Minibinder variants against a Lysobacter DUF4189 domain-containing protein

The target is a DUF4189 domain-containing protein from Lysobacter.

Target sequence: MKTRALAWLFLLICGVAKAEQGCAPGFYPGGMQPGGPICVPSPGYGTTNNTADAGGGTVWANRWGAVALGEGDDGVSVAGVAEGLPSRGKAKRAAITDCESGGGHKCEIFVSYTNQCITLATGGGYTSGGTAASVQEADSVALSRCSANSSGTCRVLYQACSLPEKVR

Starting binder sequence: QSDIDFAEELLREFLREVDEGNLSEEERDQLMREYVRRIAERNVSRETRRRMIRLLRRNPKAREFAEEFNFFLYRYQRRRR

All complex structures and binding effects described here are computed rather than measured.

Computationally, the binder carrying R54F+E64V+E67D binds far less favorably than the starting design, which remains the running best. Originally, R54 forms a salt bridge with target D74, E64 grazes target R155, and E67 hydrogen-bonds to target S77. The variant has no reliable pose, so the lost salt bridge and the shorter reach at 67 are only possible causes.

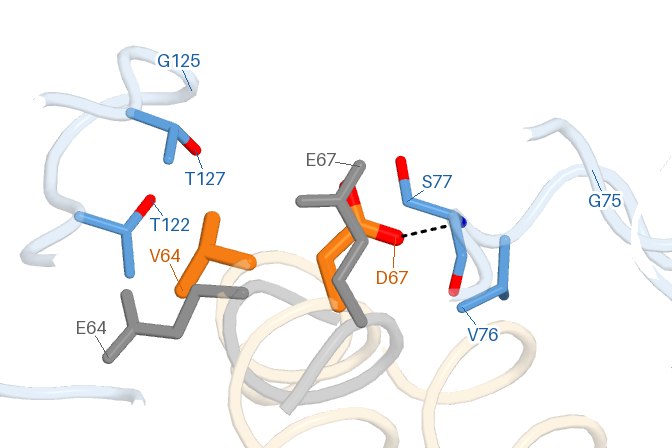
E67D and E64V near target V76, S77 and T122, with old side chains gray, new ones orange and target residues blue. These views use one predicted model apiece and draw its polar contacts as dashes; the discussion ignores those that don't recur across predictions.

The F71L+R78I variant, modelled with the target, is seemingly a much weaker binder than the running best. F71, in the binder's fourth helix, covers target A79, V81, L157 and Y158, while R78 pairs with target D98. No dependable pose emerges. Leucine may underfill that hydrophobic patch, and isoleucine cannot form a salt bridge.

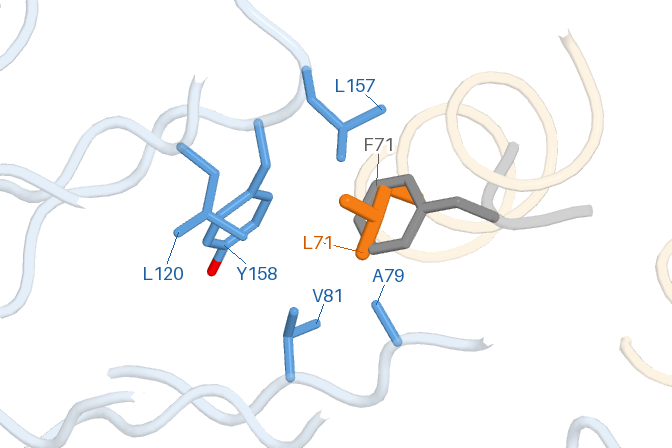
F71L with target A79, V81, L157 and Y158.

As a result of E25P+R58H+E67F, predicted affinity increases, and this variant becomes the running best. F67 trades glutamate's hydrogen bonds for packing on target strand residues S77, V78, A79 and L157, and binder A66 now meets target V76. P25 still rests on target T153 but loses the hydrogen bonds there and the salt bridge to target R155. Position 58 makes no lasting contact either way. Burying the ring on a largely nonpolar surface is the likeliest benefit, though it is not isolated.

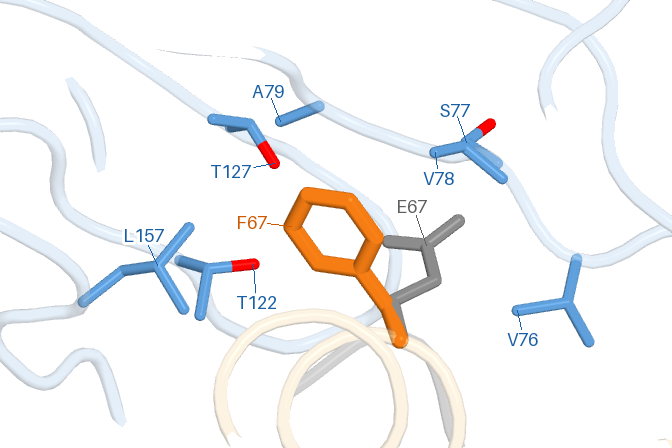
E67F with target S77, V78, A79 and L157.

Once R49K+R78K is made, the binder is expected to grip the target more tightly than the running best does, and both substitutions are kept. In the third helix, R49 only skims target G102 and G103, whereas K49 hydrogen-bonds to the G102 backbone. K78 preserves the salt bridge to target D98, and binder Y74 gains a hydrogen bond there. The slimmer lysines may fit better while retaining the charge.

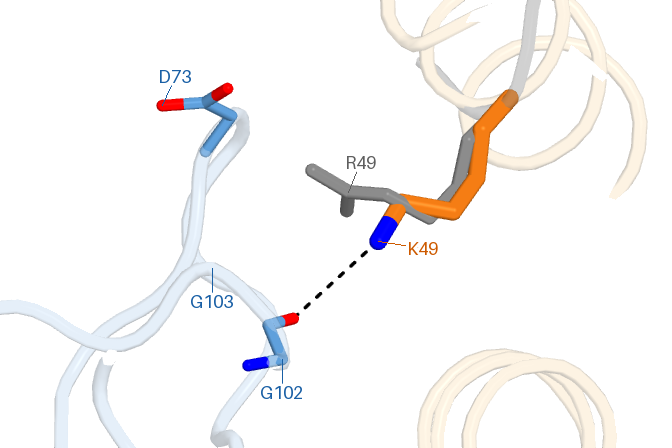
R49K with target D73, G102 and G103.

Computationally, the binder carrying R57K+R75Q binds more favorably than the running best and replaces it. Like the arginine, K57 hydrogen-bonds to the target D74 backbone and packs against D74 and V76. R75 had only marginal contacts, while Q75 hydrogen-bonds to target D98. New backbone hydrogen bonds also link binder E64 to target R155 and binder Y74 to target D98, so the gain plausibly reflects a fuller polar network.

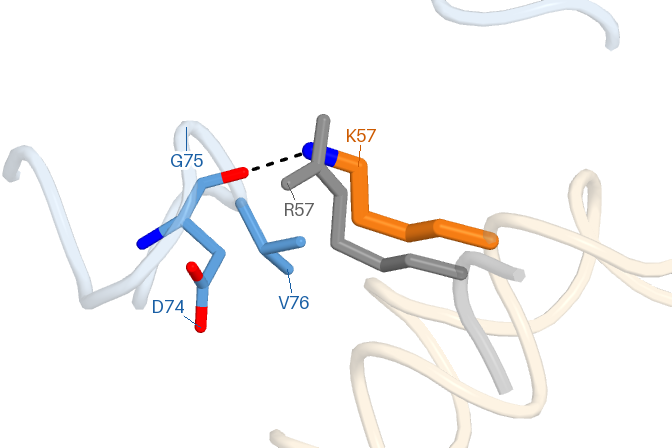
R57K with target D74, G75 and V76.

The K49R+E64G+E68N+Y74F variant is, in the model, a much weaker binder than the running best. Positions 49 and 64 lose their hold on target G102 and R155. N68 hydrogen-bonds to target T122 but gives up the R155 salt bridge. F74 packs where tyrosine did but no longer hydrogen-bonds to target D98. These polar losses probably add up.

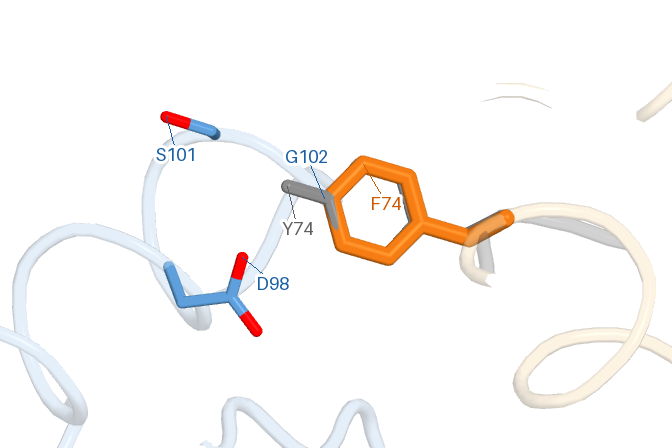
Y74F with target D98, S101 and G102.

As a result of D29N+F71R+K78V, predicted affinity falls far below the running best. The substitutions remove the charges that paired D29 with target R155 and K78 with target D98, and put a charge where F71 met the hydrophobic patch. Any of these could be costly, and the pose is too uncertain to say which.

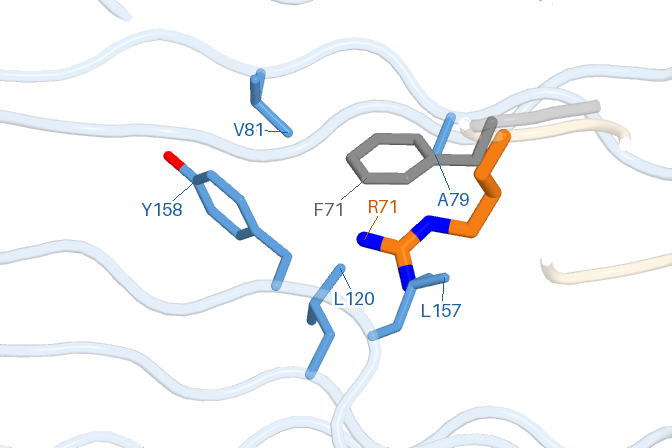
F71R laid onto the earlier design's pose, with target A79, V81, L157 and Y158.

Once K57D+E64Y is made, the binder is expected to grip much more loosely than the running best, and no convincing pose is found. Aspartate at 57 could repel target D74, whose backbone the lysine bonded. Tyrosine may also disturb the binder loop where the E64 backbone meets target R155.

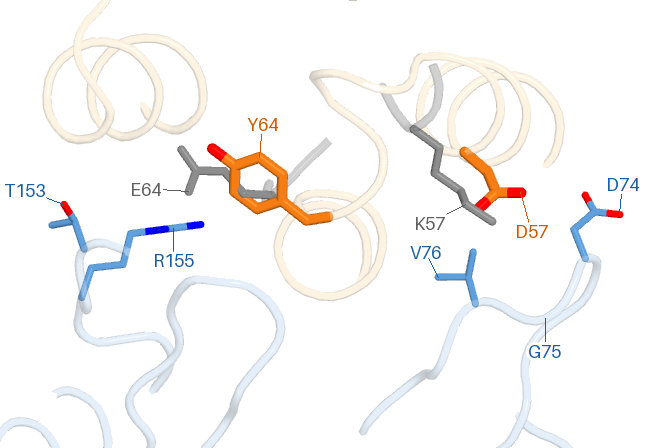
E64Y and K57D with target D74, V76 and R155.

Computationally, the binder carrying R46A+K57H+A66I+E68Y binds far less favorably than the running best. H57 loses the hydrogen bond to target D74, and Y68 stays on target L157 but cannot pair with R155. Binder R54 and E64 also lose their bonds to target D74 and R155. I66 packs on target V76 as alanine did, and position 46 has no stable contact before or after. The weakened polar anchors seem the best explanation.

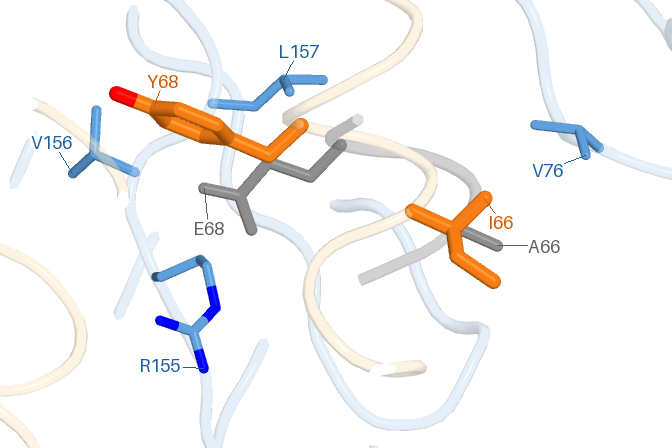
E68Y and A66I with target V76, R155 and L157.

The P25E+K57E+K78M variant is seemingly a much weaker binder than the running best, with no trustworthy modelled pose. E25 restores the starting residue beside target T153. The other substitutions reverse the charge next to target D74 and remove the one facing target D98, which probably suits neither acidic site.

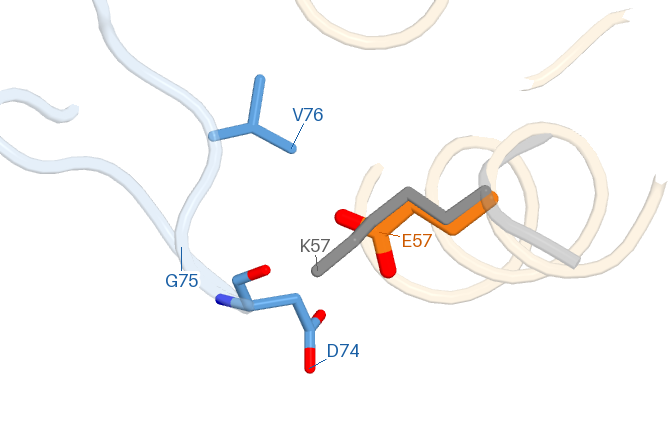
K57E laid onto the earlier design's pose, with target D74, G75 and V76.

As a result of F67Y+K78N, predicted affinity drops sharply from the running best, and the pose is unresolved. F67 lay against target S77, V78, A79, T127 and L157, where an added hydroxyl may be hard to bury. However, N78 also gives up the charge for target D98, so tyrosine cannot be blamed alone.

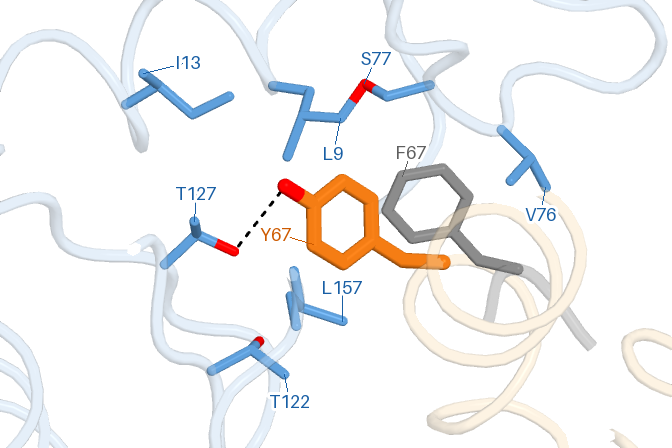
F67Y with target S77, T122, T127 and L157.

Once R50K+E64Q+F67Q+N70F is made, the binder is expected to grip far more loosely than the running best. Beforehand, R50 pairs with target D73, E64 bonds to target R155, and N70 brushes target V76 to V78. Losing the well-packed F67 ring is a plausible cause, but there is no credible pose to check.

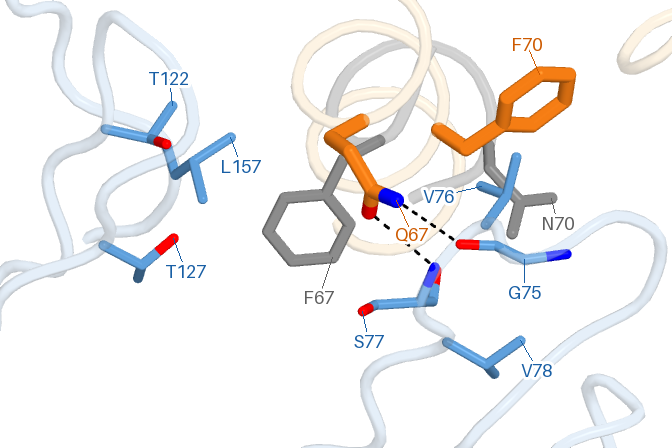
F67Q and N70F with target V76, S77, V78 and L157.

Computationally, the binder carrying L56V+E64D+E68D+Y74H binds more favorably than the running best and takes its place. D64 adds a salt bridge to target R155 and a hydrogen bond to the target G124 backbone. D68 keeps its R155 salt bridge, although binder D29 loses its own. H74 retains tyrosine's hydrogen bonds to target D98 and adds one to S101, while binder N70 now bonds to the target S77 backbone. Position 56 has no persistent contact. Shorter polar side chains may let the surfaces fit more closely.

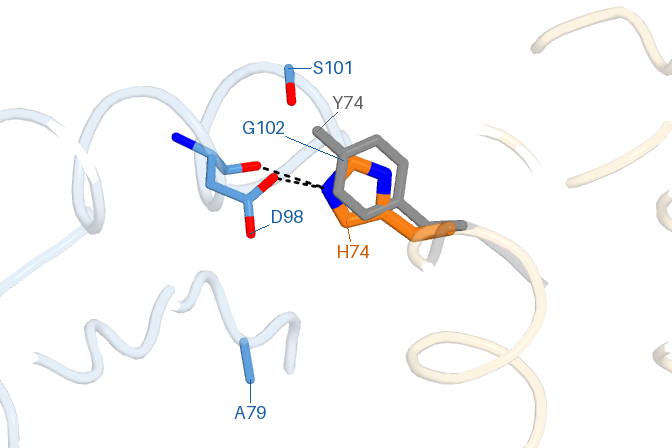
Y74H with target D98, S101 and G102.

The E34A+R46S variant, modelled with the target, seems no different as a binder, and the running best stands. Position 34 makes no regular contact either way. S46 drops the salt bridge that R46 now makes with target D73, which appears dispensable, perhaps because binder R50 also pairs with D73.

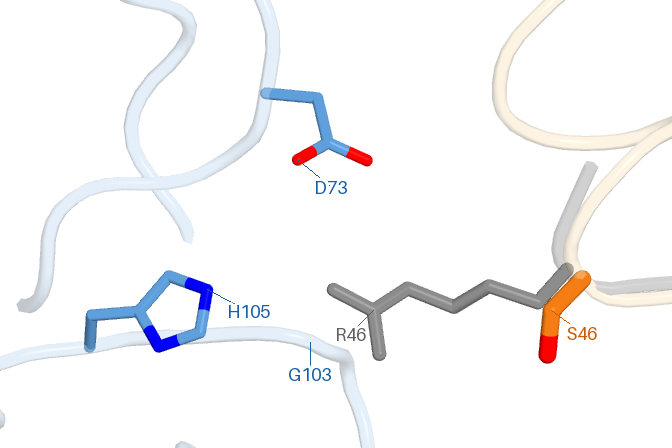
R46S with target D73, G103 and H105.

As a result of I53V+K57E+F67H+F71Y, predicted affinity falls well below the running best. V53 still packs on target V76, but E57 loses the hydrogen bond to target D74. H67 bonds to the target S77 backbone while leaving A79 and T127, and Y71 leaves target V81 and Y158. Binder K49 and N70 lose hydrogen bonds too. More polar rings and an acid beside target D74 may both contribute.

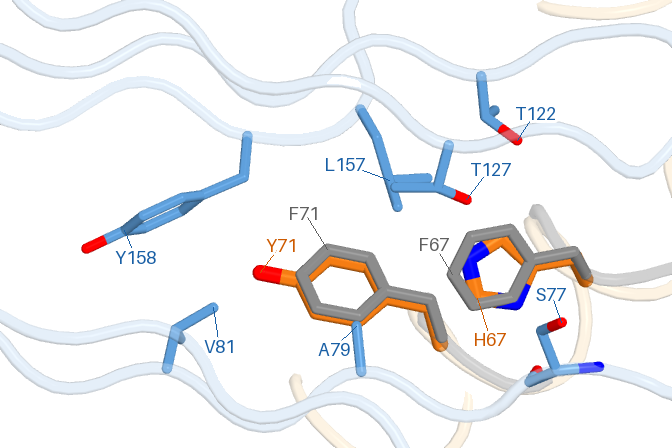
F67H and F71Y with target S77, A79, V81, L157 and Y158.

Once F67S+H74Y is made, the binder is expected to grip more loosely than the running best. Serine hydrogen-bonds to the target S77 backbone but gives up the rest of the ring's packing. Y74 bonds to the target D98 side chain, but no longer to its backbone or to S101. Binder A66 and N70 also lose their contacts with target V76 and S77. The new hydrogen bond apparently does not offset these losses.

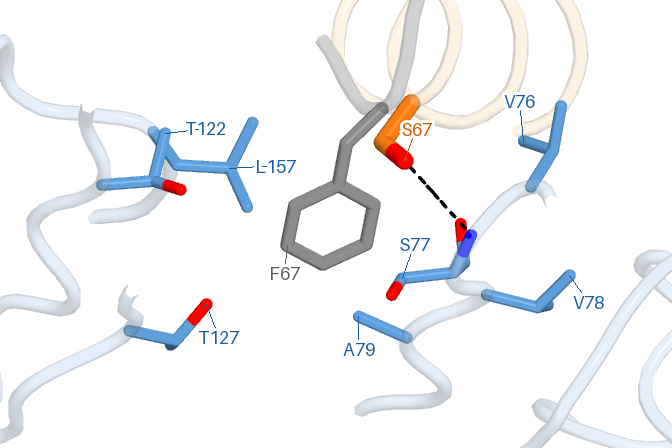
F67S with target S77, V78, A79 and L157.

The best design overall carries E25P+R49K+L56V+R57K+R58H+E64D+E67F+E68D+Y74H+R75Q+R78K. It has a confidently modelled interface and is predicted to bind far better than the starting design.

Final binder sequence: QSDIDFAEELLREFLREVDEGNLSPEERDQLMREYVRRIAERNVSRETKRRMIRLVKHNPKARDFAFDFNFFLHQYQKRRR

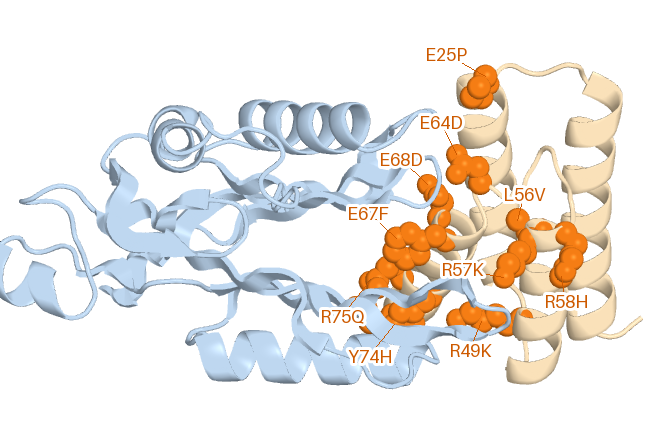
The final complex, with the target pale blue, the binder pale orange and side chains that differ from the start as orange spheres.

The predictions favor a hydrophobic core, with phenylalanine at binder positions 67 and 71 covering the target strands around A79 and L157. Around it they favor short acids at 64 and 68 for target R155, and histidine at 74, glutamine at 75 and lysine at 78 for the target helix bearing D98. In the binder's third helix, they favor lysine at 49 for the target G102 backbone and basic residues at 50 and 57 for target D73 and D74.

The predictions disfavor smaller or more polar replacements for either phenylalanine, acids at 57, and loss of the charge at 68 or 78, while positions 34 and 46 appear tolerant. Every variant combines substitutions, so these preferences for individual positions remain inferences.